Designing a minibinder against a bacterial methyltransferase

Target methyltransferase: MMLDRLRQGGYWLVRGKINLIDRAFTSCRIESFADLGAVWGVEGAYTFRALDKYPVKEAVLVDGRITPTVAARANSYPQLRVIEGNFGDQEIADKVGNVDALFLFDVLLHQVSPDWDTILDMYAKNVRCLLIYNQQWIGSTTTVRLLDLGEKHYFRNVPHSKLNKAYRDLFQKLDKKHPDHDKPWRDIPDIWQWGITDADLESKASELGFKLLYKEDCRGFGWLPNIQNRAFLFARQ

Starting binder: GDEYEEELDKLQKELKRLQRKKFKTQDKVFKIDKQNGGNLDKKDRAKVEKLLKEIDRLEEQIDAVMGKMMEVFDRMDED

In silico complex, binder last:
């Protein structure tokens, strides 16, 4: 509950994401981009800032929920398409099509069905640059499904609070069908799902033909010792 | 009430206070950035940088409060 509000209201201009966008536009020739999961907590701010600052010819904003504020603001940008949908659906990926850059800000750690690495498979062939800002896992050498840590260790490593009734009982209802999603509670997008390591993320990007051009250790969570915010710029050779 | 409940309530109130202050500070940054289309002159860059440092300070305070809440949860789990 509290941490969800922080993400909704408190993080829409994160220095690491601003630097990542600016680095990408100065280091790569970017005339188009897609911003996946662009609305939650930021109302499209990174999309609109890039459109205001750089001579972008085409942009795509994708989110499962487009707010009236975002819809209204998007009308001022004839080069911007707004897609309401799950970027994990192949139909949505097809609608996004080819763009020079893909923004993945705070989304890979949430992604199941398909998983975070499958998302990269779905989009990588259509883009030249990946801008990834993610809460990376430094608690082990390989990527983990955070729920597999068990209840005590899960809540020591994620920002979700047991004070929220939905999260306090989460581990007692993991296999139950969620009332608002067509999936069990263990697979909802509202919680942290993956502790992705830098090694696994970089290896996956390399397998897809990308070279790491820029990496920044960003401000972490002082009370989550196994989590590190990191910015990555990957580009095709 | 339960001693844990009272402690968590105090911490939750402090957390809400800090988050609200952080939101107001972030809104100031957003308005300056939006007004200038992301291209800030020297004066506005300095203003934004000062606000971003204040956001960093508030995040440190929020981290400290969250750490205290985690300590309370650990004590509850042991009881």
């Amino acid at each position: 509950m509290m941490l969800d509000r922080l993400r909704q209201g408190g993080y829409w201009l994160v220095r690491g994401k601003i630097n990542l966008i600016d680095r990408a536009f100065t280091s790569c020739r970017i005339e188009s981009f897609a911003d996946l999961g662009a609305v939650w907590g930021v109302e499209g701010a990174y999309t609109f800032r890039a459109l205001d600052k750089y001579p972008v010819k085409e942009a795509v904003l994708v989110d499962g929920r487009i707010t009236p504020t975002v819809a209204a603001r998007a009308n001022s940008y004839p080069q911007l398409r707004v897609i309401e949908g799950n970027f994990g659906d192949q139909e949505i990926a097809d609608k996004v099509g080819n763009v020079d850059a893909l923004f993945l800000f705070d989304v890979l750690l949430h992604q199941v069905s398909p998983d975070w690495d499958t998302i990269l498979d779905m989009y990588a062939k259509n883009v030249r640059c990946l801008l990834i800002y993610n809460q990376q896992w430094i608690g082990s050498t390989t990527t983990v499904r955070l729920l597999d840590l068990g209840e005590k260790h899960y809540f020591r490593n994620v920002p979700h609070s047991k004070l929220n009734k939905a999260y306090r009982d989460l581990f007692q209802k993991l296999d139950k069908k969620h009332p608002d999603h067509d999936k069990p509670w263990r697979d909802i997008p509202d919680i942290w799902q993956w502790g992705i390591t830098d090694a696994d993320l970089e290896s996956k990007a390399s397998e897809l033909g990308f070279k790491l051009l820029y990496k920044e250790d960003c401000r972490g969570f002082g009370w989550l010792p196994n989590i590190q915010n990191r910015a990555f710029l990957f580009a095709r050779q | 009430g339960d001693e844990y409940e009272e402690e968590l309530d105090k911490l939750q109130k402090e957390l809400k206070r800090l988050q609200r202050k952080k939101f107001k500070t972030q809104d100031k940054v957003f308005k300056i950035d939006k007004q200038n289309g992301g291209n800030l002159d020297k004066k506005d860059r300095a203003k934004v940088e000062k606000l971003l440092k204040e956001i960093d300070r508030l995040e440190e305070q929020i981290d400290a409060v969250m750490g205290k809440m985690m300590e309370v949860f650990d004590r509850m789990d042991e009881d």

All structures and binding effects described here are computed predictions, and none has been measured.

What does D63N+M69K do to the starting binder? Predicted affinity decreases. These changes remove a negative charge and add a positive one in the binder's second helix, but neither version has a reliable placement on the target, so contacts cannot explain the loss.

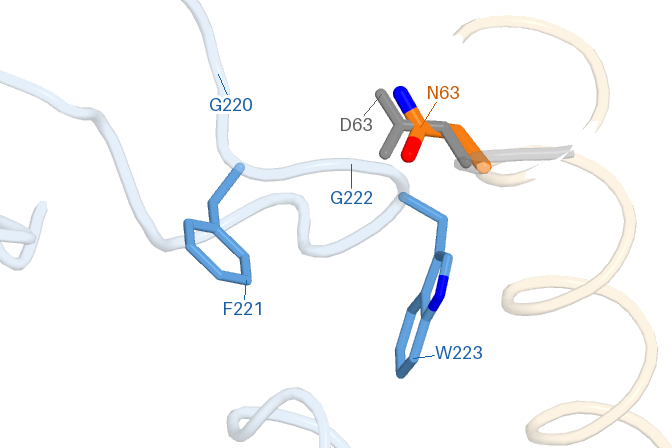
D63N near target G220, F221, G222 and W223, with the old side chain gray, the new one orange and target residues blue, as in all close-ups. Throughout, dashed lines are the polar contacts of just the one model drawn; the discussion ignores those that don't recur across predictions.

How does Q12M+K34Y fare, in the binder's first helix? It comes out behind in the prediction. Both new side chains are more hydrophobic, but the binder still finds no definite position.

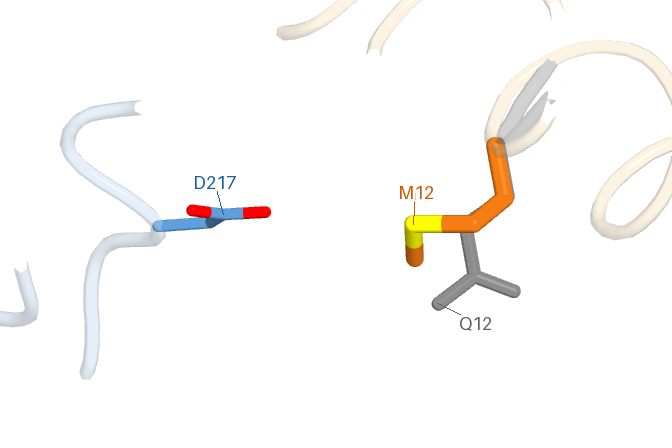
Q12M near target D217, with the old binder overlaid on the new pose.

What about F73S, in the second helix? The modelled interaction gets weaker. An aromatic ring gives way to a small hydroxyl group, though the uncertain placement hides what the ring may have touched.

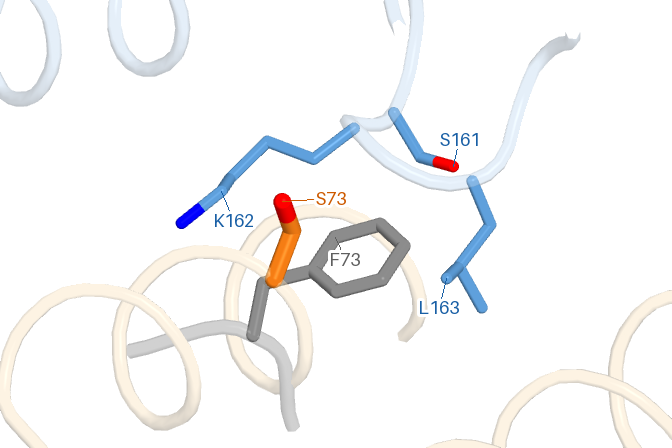
F73S near target S161, K162 and L163.

What follows from L8F+E60K, with a change in each helix? Predicted affinity falls. There are no dependable contacts to show whether the added bulk or the reversed charge is responsible.

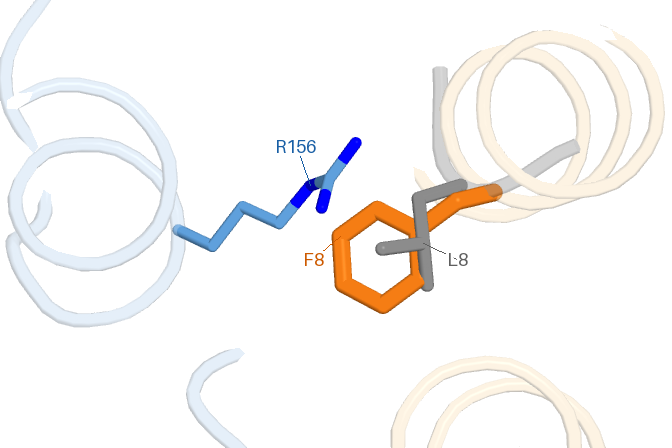
L8F near target R156, with the old binder overlaid on the new pose.

Does G38M, in the loop between the helices, make a difference? The prediction stays about level. Replacing flexible glycine with methionine leaves the docking unresolved.

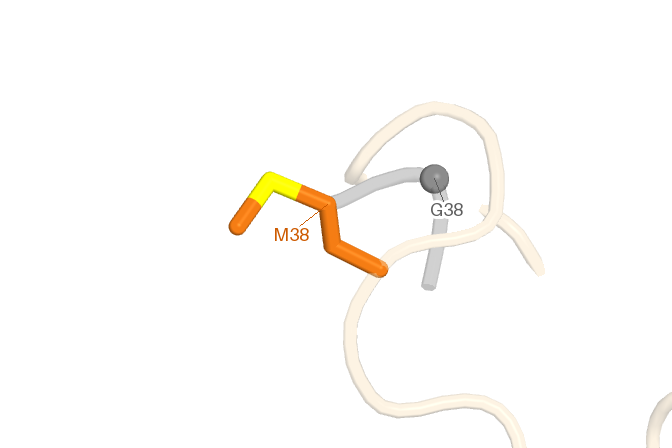
G38M, with the old binder overlaid on the new pose and no target residue close enough to draw.

How does the charge reversal E59K play out in the second helix? The modelled interface deteriorates. Again, neither structure is certain enough to supply a reason.

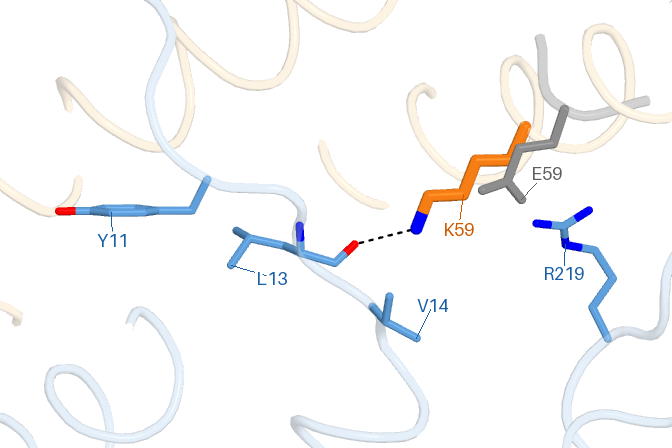
E59K near target Y11, L13, V14 and R219.

What happens with Q26N+F30K, in the first helix? This candidate comes out behind in the prediction. It shortens an amide and swaps a ring for a positive charge, without settling on the target. The starting design remains the running best.

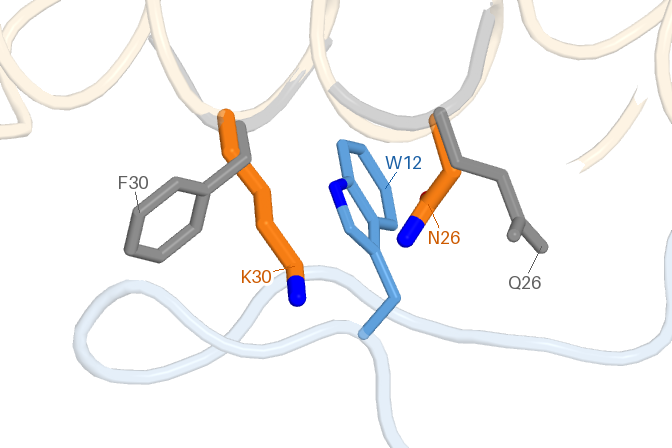
Q26N+F30K near target W12, with the old binder overlaid on the new pose.

Where does L52W+E60N, in the second helix, lead? Predicted affinity increases greatly, and the binder now has a well-defined placement. Its W52 lies against target R15 and I18, while its N60 hydrogen-bonds to target R219. Tryptophan's broad ring plausibly suits both the arginine and the hydrophobic isoleucine, although the changes arrive together and neither can take sole credit. This becomes the running best.

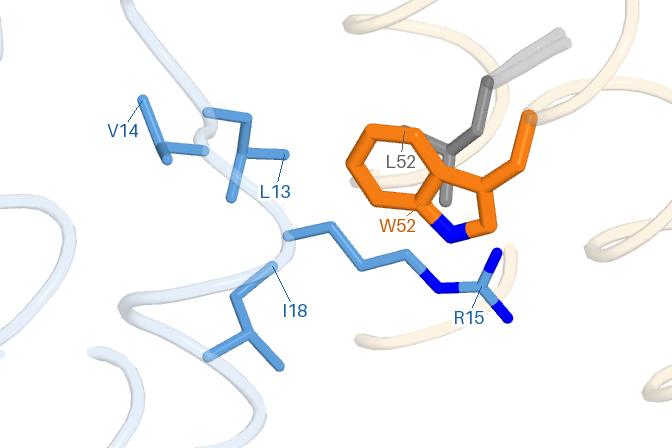
L52W near target L13, V14, R15 and I18.

Building on that design, what does D63F do? The modelled interaction weakens. In the second helix, binder D63 forms a salt bridge with target R219 and rests against G222 and W223. Phenylalanine touches target R219, F221 and W223 but cannot pair with a charge, which suggests that the salt bridge is worth more than the ring's packing.

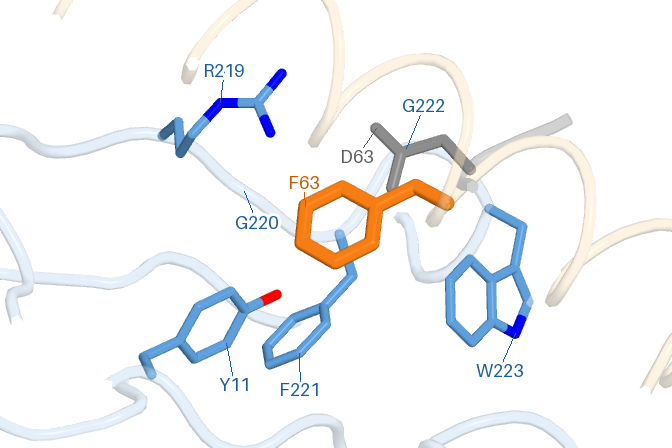
D63F near target Y11, R219, G220, F221, G222 and W223.

How does D33N+F73Q compare, with a change in each helix? Predicted affinity decreases sharply, and the placement becomes uncertain again. In the running best, binder D33 forms a salt bridge with target R49, and binder F73 packs against target S161 and L163. Losing the charge, the ring or both could account for the drop.

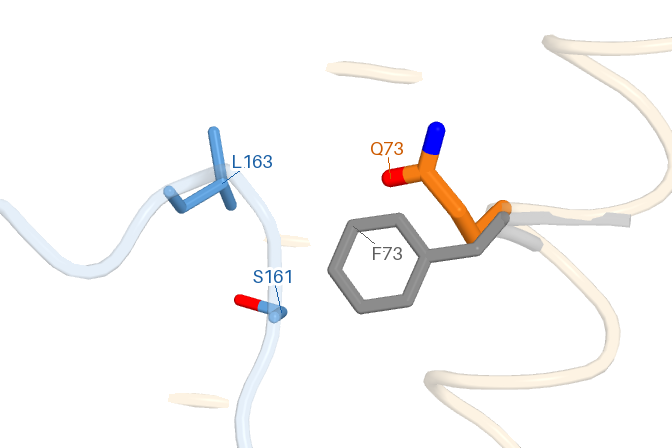
F73Q near target S161 and L163, with the candidate overlaid on the earlier design's pose.

What does Q26N do on its own? The modelled interface improves. Binder Q26 hydrogen-bonds to the backbone of target L13, and asparagine keeps that bond while also packing against target W12 and L13. The shorter amide probably fits this loop more snugly. Its earlier trial included F30K and lacked L52W+E60N, so that result did not judge it alone. Q26N joins the running best.

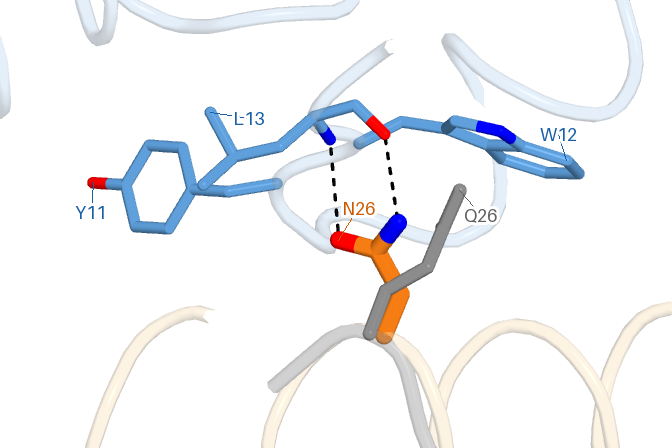
Q26N near target Y11, W12 and L13.

What is the effect of L15F+E49I, again spanning both helices? The candidate comes out behind in the prediction. Binder L15 has no lasting contact, whereas phenylalanine reaches target L6. However, isoleucine gives up the salt bridge between binder E49 and target R15 and finds no steady partner. That loss is a plausible cause, but contacts also shift elsewhere and neither change is tested alone.

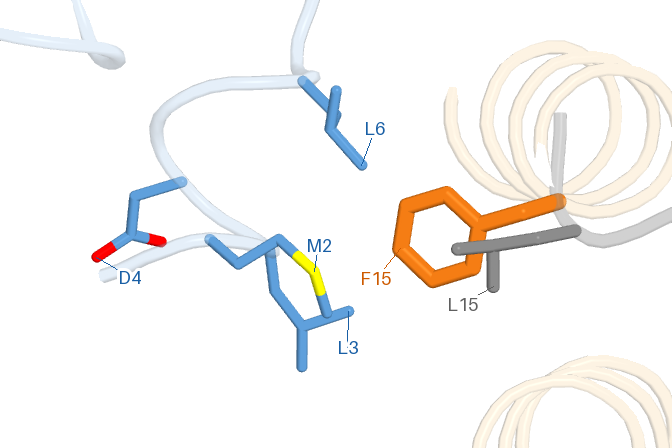
L15F near target M2, L3, D4 and L6.

What happens when N60G removes a side chain? Predicted affinity is essentially unchanged. Glycine only grazes target R219, losing asparagine's hydrogen bond, and the backbone hydrogen bond between binder E59 and that arginine also goes. The N60 bond therefore seems dispensable, hinting that W52 matters more in the earlier gain. The running best keeps N60.

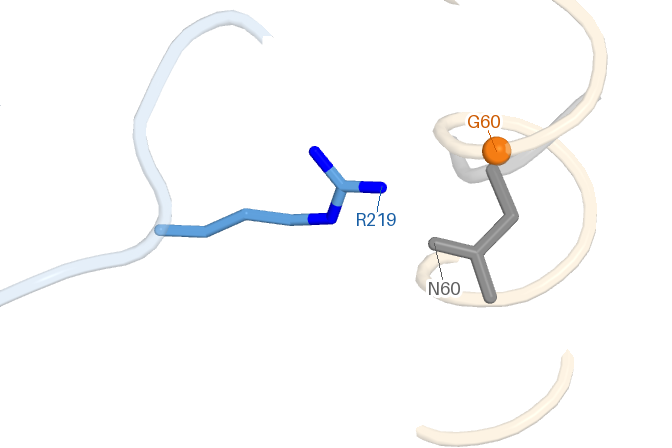
N60G near target R219.

How does D77Y, near the end of the second helix, turn out? The modelled interaction gets weaker. Binder D77 only brushes target K162, while tyrosine packs against target F155 and K162. The added contact does not explain the decline, though a negative charge may simply suit the nearby lysine better.

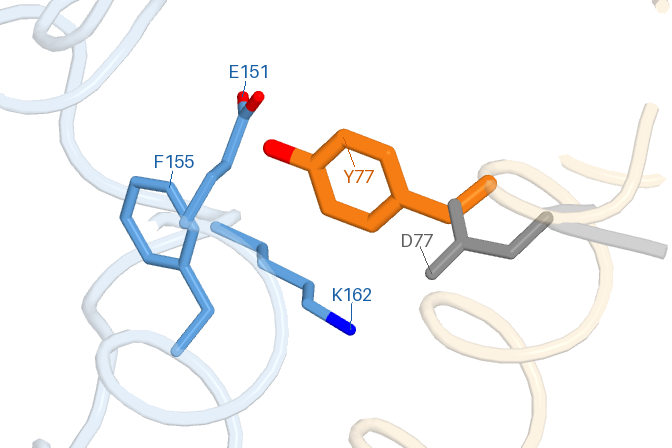
D77Y near target E151, F155 and K162.

What does N60D bring? The prediction holds roughly steady. The hydrogen bond to target R219 becomes a salt bridge, while binder F73 loses contact with target K162. With glycine, asparagine and aspartate performing alike, binder position 60 appears tolerant. N60 stays.

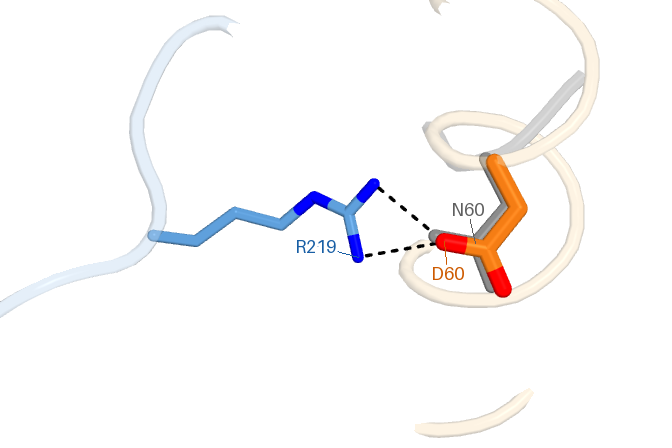
N60D near target R219.

Back in the binder's loop, what about G38Q? Predicted affinity hardly moves. Glycine scarcely meets target K53, whereas glutamine hydrogen-bonds to its backbone and packs against target Y54. Other contacts appear too, including a salt bridge from binder D33 to target K53, while binder M70 leaves target R156. These additions bring no net benefit, and G38 stays.

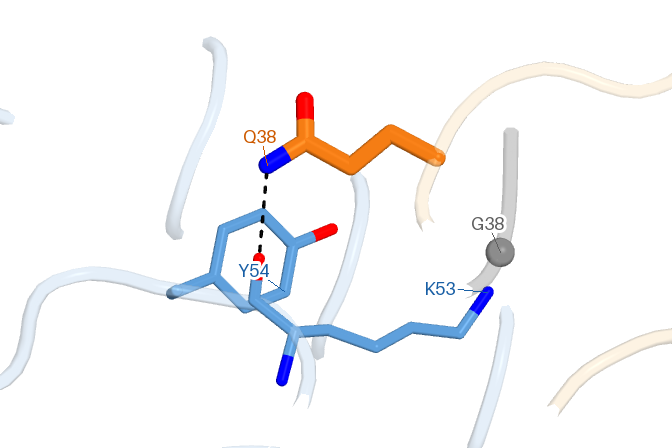
G38Q near target K53 and Y54.

How does Q19K+M66Y perform? The modelled interaction is about as strong as before. In the first helix, binder Q19 lightly touches target D4 and W12, and lysine makes no stable contact. In the second, tyrosine packs against target W223 just as methionine does. Little seems gained or lost, and neither change is kept.

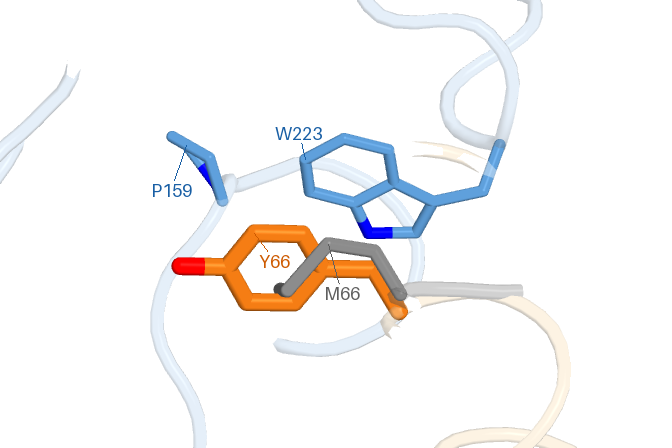
M66Y near target P159 and W223.

What comes of F30Q, in the first helix? Predicted affinity increases. Both side chains pack against target L13, so the local contact does not explain the gain. Elsewhere, binder Q19 now packs against target W12 and binder F73 loses contact with target K162, suggesting a small repositioning. F30Q is carried forward.

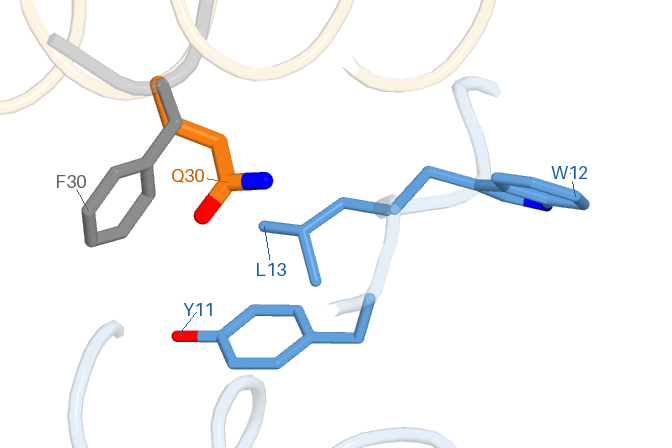
F30Q near target Y11, W12 and L13.

The best design overall carries Q26N+F30Q+L52W+E60N. It comes out far ahead of the start in the prediction, with a confidently modelled interface.

Final binder: GDEYEEELDKLQKELKRLQRKKFKTNDKVQKIDKQNGGNLDKKDRAKVEKLWKEIDRLENQIDAVMGKMMEVFDRMDED

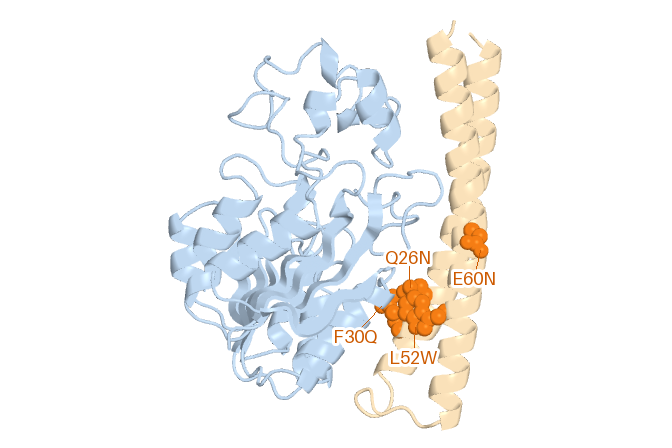
The final complex, with the target pale blue, the binder pale orange and side chains that differ from the start as orange spheres.

What, then, does this target want? Along the binder's first helix, the predictions favor a close fit to the target loop spanning L6 to L13. Binder K16, Q19, K22 and F23 pack there, a short amide at binder position 26 bonds to the backbone of target L13, and glutamine is preferred to phenylalanine at binder position 30.

On the second helix, the predictions favor a large aromatic at binder position 52 against target R15 and I18, although it is tested only alongside E60N. Binder M66 and M70 cover target W223, and binder F73 lies against target S161 and L163. Both candidates that replace that phenylalanine with a polar residue lose predicted affinity.

The predictions also favor acidic residues facing the target's positive charges. In the final model, binder D33 pairs with target R49, binder E49 with target R15, binder D63 with target R219, binder D74 with target R156, and binder D77 with target K162. The clearest thing to avoid is trading such acids for bulky rings, as at binder positions 63 and 77, even when the ring adds packing. Binder positions 38 and 60 accept varied side chains with little predicted effect, while binder K34 sits near the like-charged target R73, a possible repulsion that is never tested alone.